# Reading an antibody interface on a clostridial glyoxalase-family protein

A glutamate on one of the target's helices gathers hydrogen bonds from two loops of the starting antibody. Beside it lie hydrophobic side chains, with lysines around the rim. The target is a glyoxalase/bleomycin resistance protein/dioxygenase superfamily protein from Clostridia, and the binder is an antibody Fv.

Target sequence: MKLEKIDHICIAVKDVKKAEEAYARAFDLEAIDHYVEENEKIKVARFMIGDVAFEVMEATSPDSEVAKFIEKNGEGVFLISFKVPDVVAGLAELEQKGFPLIDHKPRRWRNSNFAFMHPKGFAGTLIELID

Starting Fv: VH: QVQLVQSGAEVKKPGSSVKVSCEASGVSLGMAVVSWVRQAPGQGLEWMGGIIKFLGAINYAQKFQGRVTITADGLTSTVYMELSRLRSEDTAVYFCARDGHLLDLFDDEEYIWGQGTMVTVSA VL: DIQMTQSPSSLSASVGDRVTITCRASQSINDFLNWYQQKPGKAPSLLIFSADKLRSGVPSRFSGSGSGTDFTLTISSLQPEDFATYYCQQFFNFIYTFGQGTKVEIK

Predicted starting complex, target first:
């Protein structure tokens, strides 16, 4: 399977405002969107670096999986999303090659299919495919 | 105290549906696989399906595809399993179970099972 | 779905015997296999995770081995409290399966 590009990267941070200040100071880069995901208990600042989205995520509660990630691993990359031509074909190829998957069938997001791969197949890295 | 507490026993008629709840305390469910597993009297364990709440990922065993629905409450640590078009063969104890954290594959302390919910399907 | 074939379906053994239970996957599952013990009227409890890692608090007489398709649970010296049913369970991907179970009866 050929990857077209990195679609987006999600970064777990302790403080979204401090992260935004660092990106602005270091790179003159401003967030283009801010939102809260109540179910995941996170708040997010979204940047665009070229055509790659860069999302910094702060836990809004100690119960958030982002808070748990930071407690165990520190701040850092939480997931990486790869753009591929066809998620259906990609999943079939990964199954044939014996890679473990979380999603065995594609899921829809707006105009795209997406699926998560199992982190056990990629050294504990959570990888998403999106088309 | 870390535990999964399930809703109480149910008696159902054939053709109806049952919905069993599983509520976690002292542990997060978001990045763990929460499974539903049943056991008919005198029989082995049968995985029905599972959910990873934080990722929105839900999968079902082929045998139960089309009859089982697993959902999670958006705000609480509660997962539900609904089984439709019940028949006498669905008489079983239904368990919820949490495995380890998806991103912490070597931590064994949070593998937990609920107490089980007896579902009896009889005319 | 990945099929797990467990054998034997039941066995009888004496206290002190070495007991071996096997589990075979229909495809490679690397080391992504758990072993559970279930006593009558109870929920299953984890004994071994990732094929060979002993859960904290489980007696050292329990051990697991194998990778790929063939896996073994060994009880080195069977004790009276080991009367139970044992299950393997694969977690290679997010469609899990259990073996059929092995009932261990003490003579």
């Amino acid at each position: 399977m050929k990857l077209e590009k990195i679609d987006h990267i999600c970064i777990a941070v302790k403080d979204v405002k401090k992260a935004e200040e660092a990106y602005a100071r270091a790179f003159d880069l401003e967030a283009i969107d801010h939102y809260v995901e109540e179910n995941e208990k996170i708040k997010v600042a979204r940047f665009m670096i070229g055509d790659v989205a860069f999302e910094v995520m702060e836990a809004t509660s100690p119960d958030s999986e982002v808070a748990k990630f930071i407690e165990k691993n520190g701040e850092g990359v939480f997931l990486i999303s790869f753009k591929v031509p066809d998620v259906v074909a990609g999943l079939a190829e990964l199954e044939q090659k014996g890679f473990p998957l979380i999603d065995h069938k594609p899921r829809r997001w707006r105009n795209s299919n997406f699926a998560f791969m199992h982190p056990k197949g990629f050294a504990g890295t959570l990888i998403e495919l999106i088309d | 105290q870390v535990q999964l507490v399930q809703s109480g026993a149910e008696v159902k008629k054939p053709g109806s549906s049952v919905k069993v709840s599983c509520e976690a305390s002292g542990v997060s469910l978001g990045m763990a696989v929460v499974s539903w597993v049943r056991q008919a009297p005198g029989q082995g364990l049968e995985w029905m399906g599972g959910i990873i709440k934080f990722l929105g990922a839900i999968n079902y065993a082929q045998k139960f595809q089309g009859r089982v629905t697993i959902t999670a409450d958006g705000l609480t640590s509660t997962v539900y399993m609904e089984l439709s078009r019940l028949r006498s063969e669905d008489t079983a104890v239904y368990f919820c179970a949490r495995d380890g954290h998806l991103l912490d594959l070597f931590d064994d302390e949070e593998y937990i099972w609920g107490q089980g919910t007896m579902v009896t399907v009889s005319a | 779905d990945i099929q797990m074939t467990q054998s034997p379906s039941s066995l009888s053994a004496s206290v002190g015997d070495r007991v071996t239970i096997t589990c075979r996957a229909s495809q490679s599952i690397n080391d992504f296999l758990n072993w559970y013990q279930q006593k009558p009227g109870k929920a299953p409890s984890l004994l071994i995770f990732s094929a060979d890692k002993l859960r904290s608090g489980v007696p050292s007489r329990f051990s697991g081995s194998g990778s790929g398709t063939d896996f073994t649970l060994t009880i080195s010296s069977l004790q009276p409290e080991d009367f139970a049913t044992y299950y393997c369970q694969q977690f290679f991907n997010f469609i899990y399966t259990f073996g059929q179970g092995t009932k261990v009866e003490i003579k």

All structures and binding effects here are computed, not measured. Binder residues are marked VH or VL and numbered sequentially along each chain, while unmarked residues, such as that glutamate, E65, are the target's. Each design is built from, and compared with, the best one so far, called the template.

## VH L29T, I52T and L103F

Say we engineer these three replacements into the binder. Gain, loss, or no real change in predicted binding?

Prediction: A large loss.

In the template, VH L29 in CDR-H1 grazes E65, VH I52 in CDR-H2 rests on I102, and VH L103 in CDR-H3 lies against F69, F78 and P119. The new design cannot be placed reliably on the target, so no single replacement can be blamed. The starting Fv remains the template.

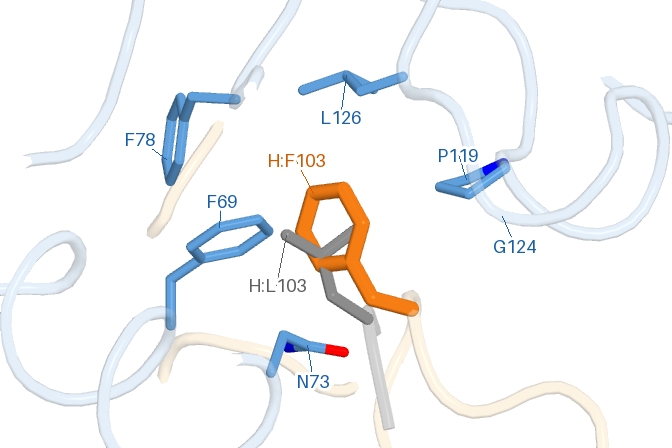
VH L103F near the target's F69, F78 and P119, with the old side chain gray, the new one orange and target residues blue. These views use one predicted model apiece and draw its polar contacts as dashes; the description keeps to bonds found in a majority of the models.

## VH D104F

Does VH D104F improve predicted binding, or is it a liability?

Prediction: It improves binding.

This CDR-H3 aspartate forms a salt bridge with K72. Phenylalanine gives that up and lies against both K68 and K72. Lysine has a long hydrocarbon stem, and covering two of them plausibly repays the lost charge pair. Elsewhere, VH S28 shifts its hydrogen bond from E65 to the D63 backbone. This design becomes the template.

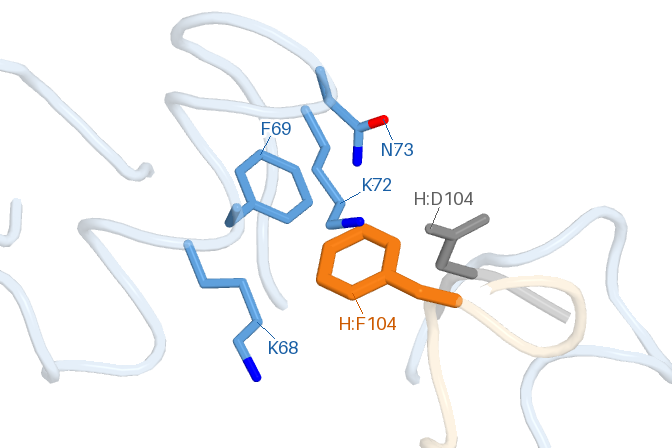
VH D104F with the target's K68, F69, K72 and N73.

## VH S28T and L103F

Can you tell whether this pair improves the modelled affinity?

Prediction: Yes, affinity improves.

VH T28 in CDR-H1 keeps the serine's contacts with D63 and also reaches K41. VH L103, which in this template leans only on P119, gives way to a ring that meets F69, F78 and L126, a natural setting for an aromatic group. Salt bridges also appear from VH K53 to E40 and VH E109 to K68. The credit cannot be divided, but VH L103F is evidently tolerable in this company. Both replacements join the template.

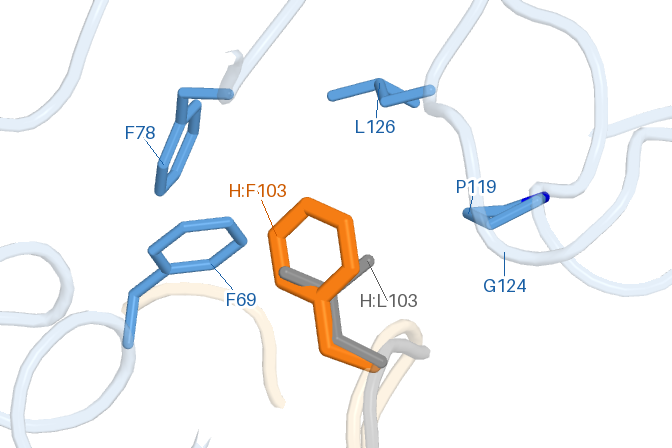
VH L103F among the target's F69, F78, P119 and L126.

## VL N30L

Suppose we introduce VL N30L. Does predicted binding rise, fall or hold?

Prediction: No real change.

The CDR-L1 asparagine only brushes G98, and leucine only brushes G98 and P100. Such a peripheral side chain probably buries too little surface to matter. The template stays.

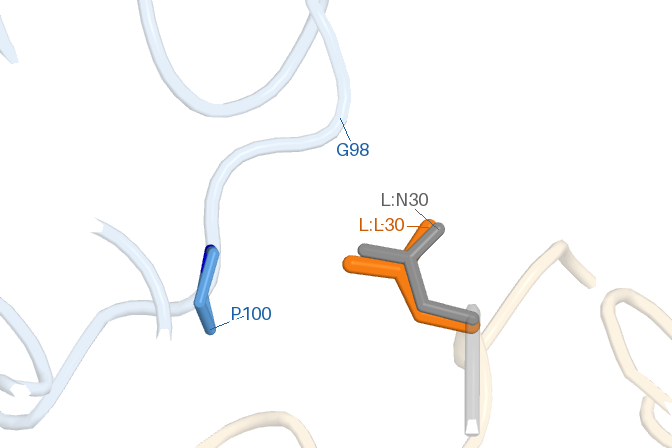
VL N30L beside the target's G98 and P100.

## VH I52V and E110D

Do these replacements help predicted binding, or are they a liability?

Prediction: They're a liability.

Each shortens a side chain by one carbon. VH V52 loses the isoleucine's hold on I102, and VH D110 in CDR-H3 loses the glutamate's salt bridge with K68. Reach seems to matter even when the chemistry is conserved, though either loss could dominate. The template is unchanged.

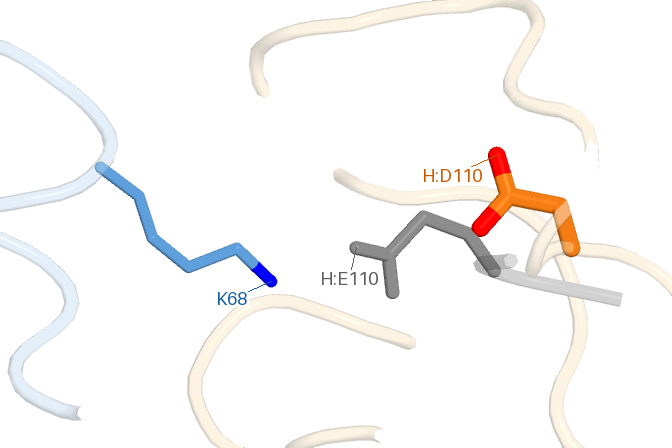
VH E110D and the target's K68.

## VH L29F, VH L105F and VL F32Q

Would you expect this trio to raise the computed affinity?

Prediction: No, affinity drops.

VH F29 stays as marginal to E65 as the leucine, and VH F105 in CDR-H3 adds H118 to its contact with K120. In CDR-L1, however, the VL F32 ring spans P100, H118 and K120, while glutamine keeps only K120. That lost cover is a plausible cost, as is the disappearance of the VH K53 and VH E109 salt bridges. We keep the template.

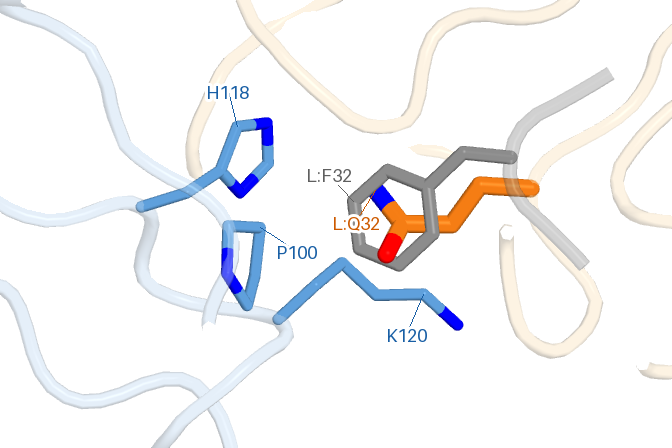
VL F32Q with the target's P100, H118 and K120.

## VL N30L, F91S and N93S

Say we make these three VL replacements together. Gain, loss, or no real change in predicted binding?

Prediction: Gain.

VL L30 again skims G98 and P100. In CDR-L3, VL position 91 has no lasting target contact before or after, and VL S93 trades the asparagine's hydrogen bond to the L101 backbone for a glancing touch on H104. These local contacts do not explain the gain.

Farther away, VH T28 leaves D63, both it and the VH G30 backbone bond to E65, and the backbone of framework residue VH L75 bonds to K41. Since VL N30L alone is neutral, the serines may help the Fv settle differently. All three are carried forward.

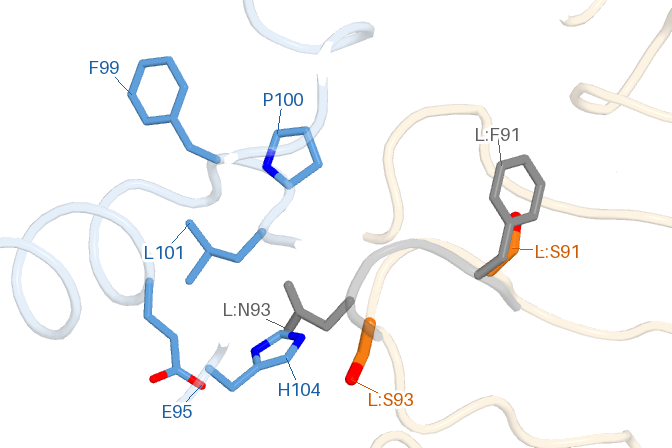
VL N93S and F91S near the target's P100, L101 and H104.

## VH L55F, L102D and F103D

Is this combination an asset to predicted binding, or a liability?

Prediction: It's a severe liability.

In the template, VH L55 in CDR-H2 covers F116 and L126, VH L102 in CDR-H3 covers H118 and P119, and VH F103 sits among F69, F78 and L126. The new design yields no trustworthy complex. Two carboxylates facing a largely nonpolar surface would be costly to bury, though the larger ring at VH 55 may contribute. The template stands.

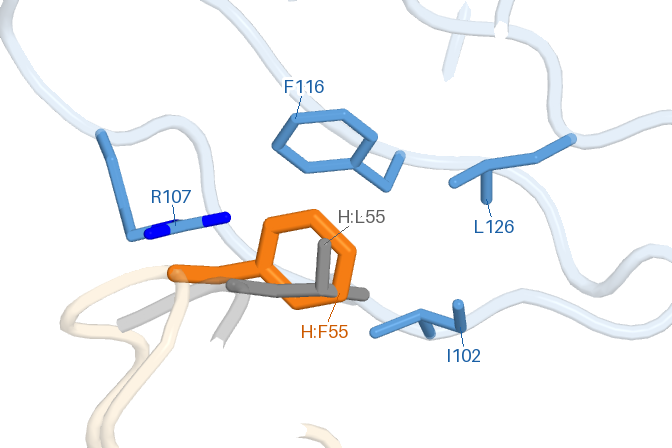
VH L55F with the target's I102, R107, F116 and L126.

## VH F54Y

Could you say whether VH F54Y improves the modelled affinity?

Prediction: No, affinity drops sharply.

Both rings at this CDR-H2 position lie against E40, E65 and F78, so the contacts leave the drop unexplained. Perhaps the added hydroxyl is confined without a good partner. The template keeps phenylalanine.

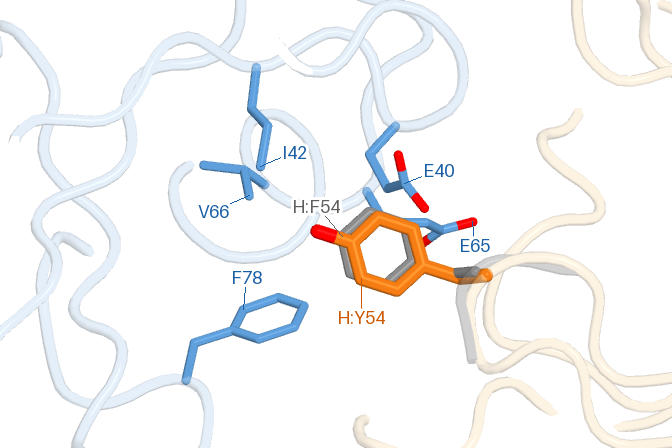
VH F54Y among the target's E40, I42, E65, V66 and F78.

## VH G30L

Suppose we put VH G30L into the binder. Does predicted binding gain, lose or stay level?

Prediction: It loses heavily.

This CDR-H1 glycine bonds to E65 through its backbone. With leucine, no dependable binding arrangement emerges. The loop may need glycine's small size or its unusual backbone angles to approach E65, and the template retains it.

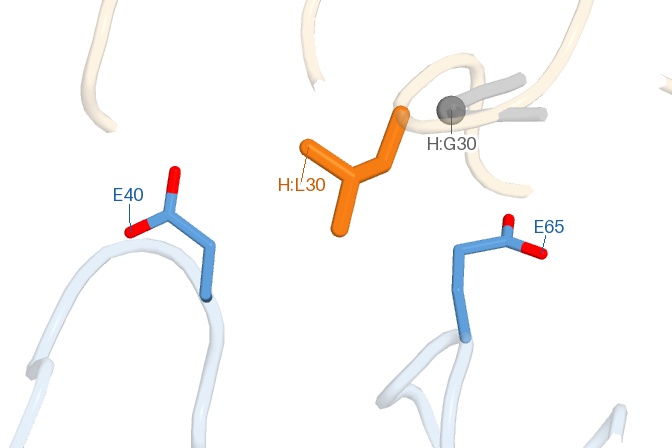
VH G30L near the target's E40 and E65.

## VH G56Y

Does VH G56Y strengthen predicted binding, or work against it?

Prediction: It works against it.

Tyrosine preserves this CDR-H2 glycine's backbone bond to R107, and it adds packing and a hydrogen bond with E40. Meanwhile, VH F104 loses touch with F69. The new contacts may come at the price of loop strain or a shifted fit. The template is unchanged.

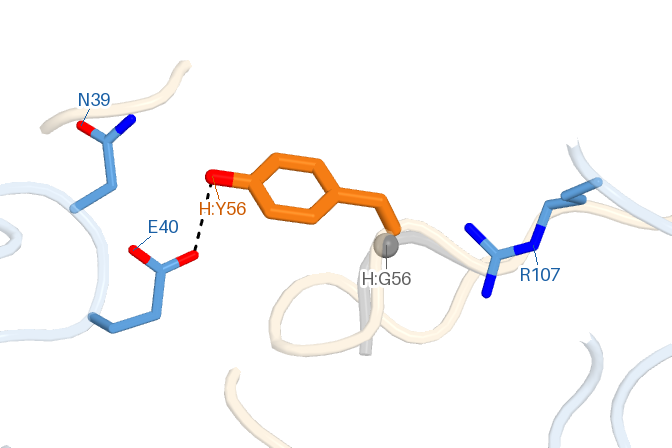
VH G56Y with the target's N39, E40 and R107.

## VH F54W, VH E110R and VL F32G

Can you tell whether these three improve the computed affinity?

Prediction: No, affinity drops.

VH W54 keeps the phenylalanine's partners and adds I42. But VH R110 replaces the salt bridge to K68 with a like charge that makes no stable contact, and VL G32 abandons P100, H118 and K120. VH T28 and VH G30 also lose their bonds to E65. With so much changed, tryptophan's own effect is unknown. The template stays.

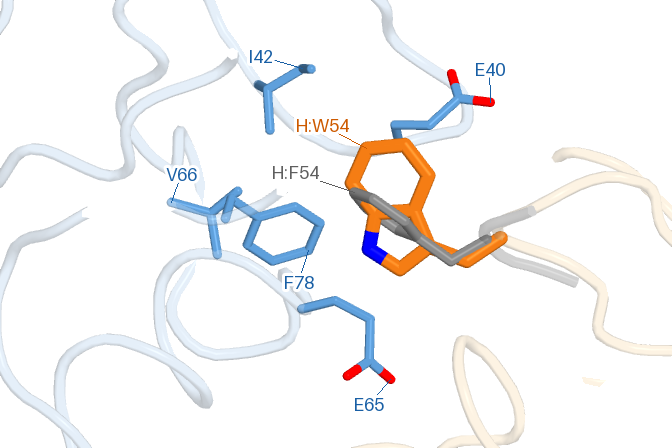
VH F54W among the target's E40, I42, E65, V66 and F78.

## VH D107F

Say we engineer in VH D107F. Gain, loss, or no real change in predicted binding?

Prediction: A large loss.

This CDR-H3 aspartate pairs with K72, while phenylalanine finds no steady partner. The same exchange helps at VH 104, where the ring has lysine stems to lie on. Here it apparently sacrifices a salt bridge for nothing, so the template keeps aspartate.

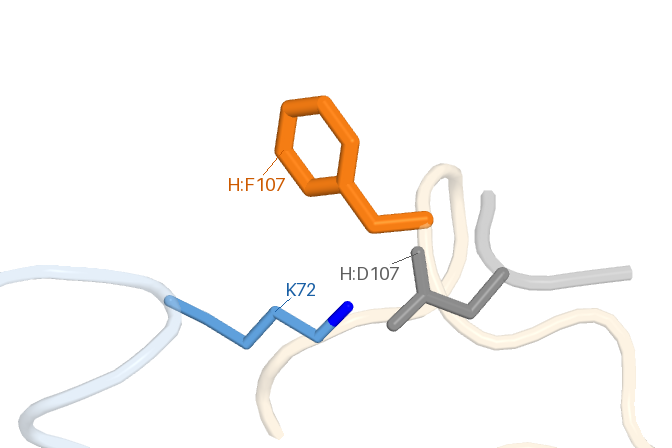
VH D107F and the target's K72.

## VH L29P and L105S

Does this pair improve predicted binding, or is it a liability?

Prediction: It's a major liability.

VH P29 remains on the fringe, grazing K68 as well as E65, but its neighbor VH T28 loses its bond to E65. VH S105 hardly reaches K120, on which the leucine rests. A distorted CDR-H1, reduced packing or both could be responsible. We keep the template.

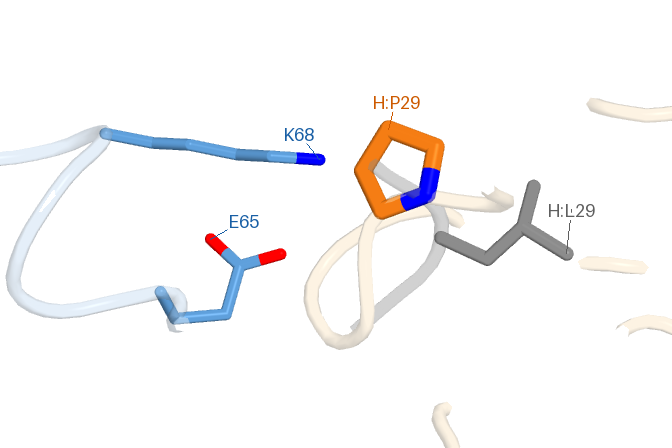
VH L29P near the target's E65 and K68.

## VH T28L, L29G and L55I

Would you expect these replacements to improve the modelled affinity?

Prediction: No, affinity falls steeply.

VH L28 lacks threonine's hydroxyl and loses both E65 and K68. VH G29 still just grazes E65, but may loosen the loop. VH I55 keeps F116 and the backbone bond to R107 while exchanging L126 for I102. Their separate costs are unknown, and the template stands.

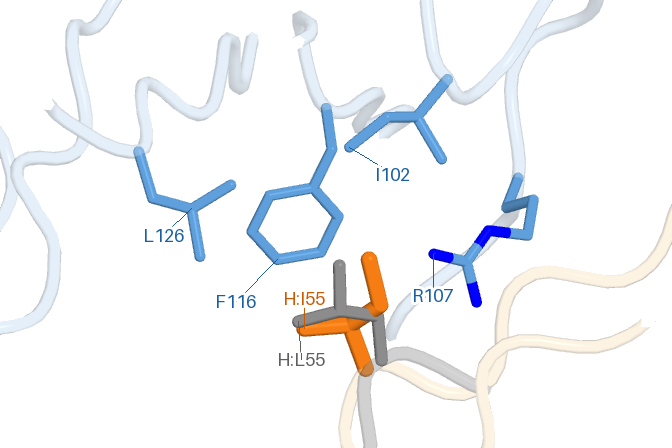
VH L55I with the target's I102, R107, F116 and L126.

## What the target wants

The best design carries VH S28T, L103F and D104F with VL N30L, F91S and N93S. Its interface is modelled with confidence, and its predicted binding is far better than that of the starting Fv.

Final Fv: VH: QVQLVQSGAEVKKPGSSVKVSCEASGVTLGMAVVSWVRQAPGQGLEWMGGIIKFLGAINYAQKFQGRVTITADGLTSTVYMELSRLRSEDTAVYFCARDGHLFFLFDDEEYIWGQGTMVTVSA VL: DIQMTQSPSSLSASVGDRVTITCRASQSILDFLNWYQQKPGKAPSLLIFSADKLRSGVPSRFSGSGSGTDFTLTISSLQPEDFATYYCQQSFSFIYTFGQGTKVEIK

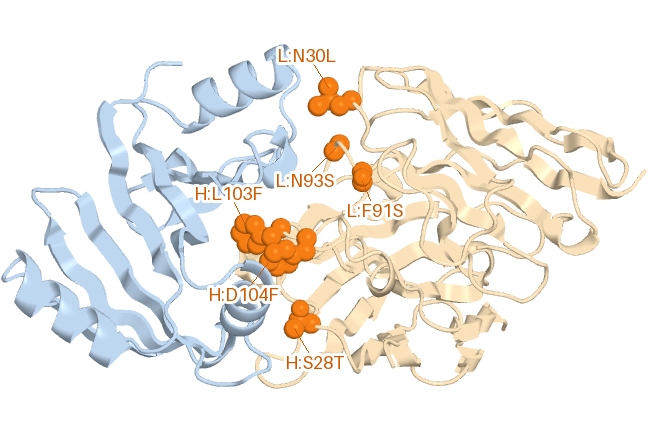
The whole final complex, with the target pale blue, the binder pale orange and side chains that differ from the start as orange spheres.

The predictions favor hydrogen bonds around E65, supplied by VH T28, VH H101 and the backbones of VH G30 and VH M31. They favor nonpolar cover beside it: phenylalanine at VH 54 and VH 103 against F78, isoleucine at VH 52 on I102, and leucine at VH 55 and VH 102 over F116, L126 and P119.

The rim lysines appear to want both packing and charge. VH F104 lies along K68 and K72, while VH E110 and VH D107 pair with their tips. VH L105 and VL F32 cover K120, and VL F92 and VL F94 rest on the loop from G98 to H104.

The single replacements argue against bulk at VH G30 or VH G56, tyrosine at VH 54 and loss of the acid at VH 107. More tentatively, the combinations argue against putting charges on the hydrophobic patch, shortening side chains that reach the target, and disturbing VH L29, which is replaced only in designs predicted to bind worse.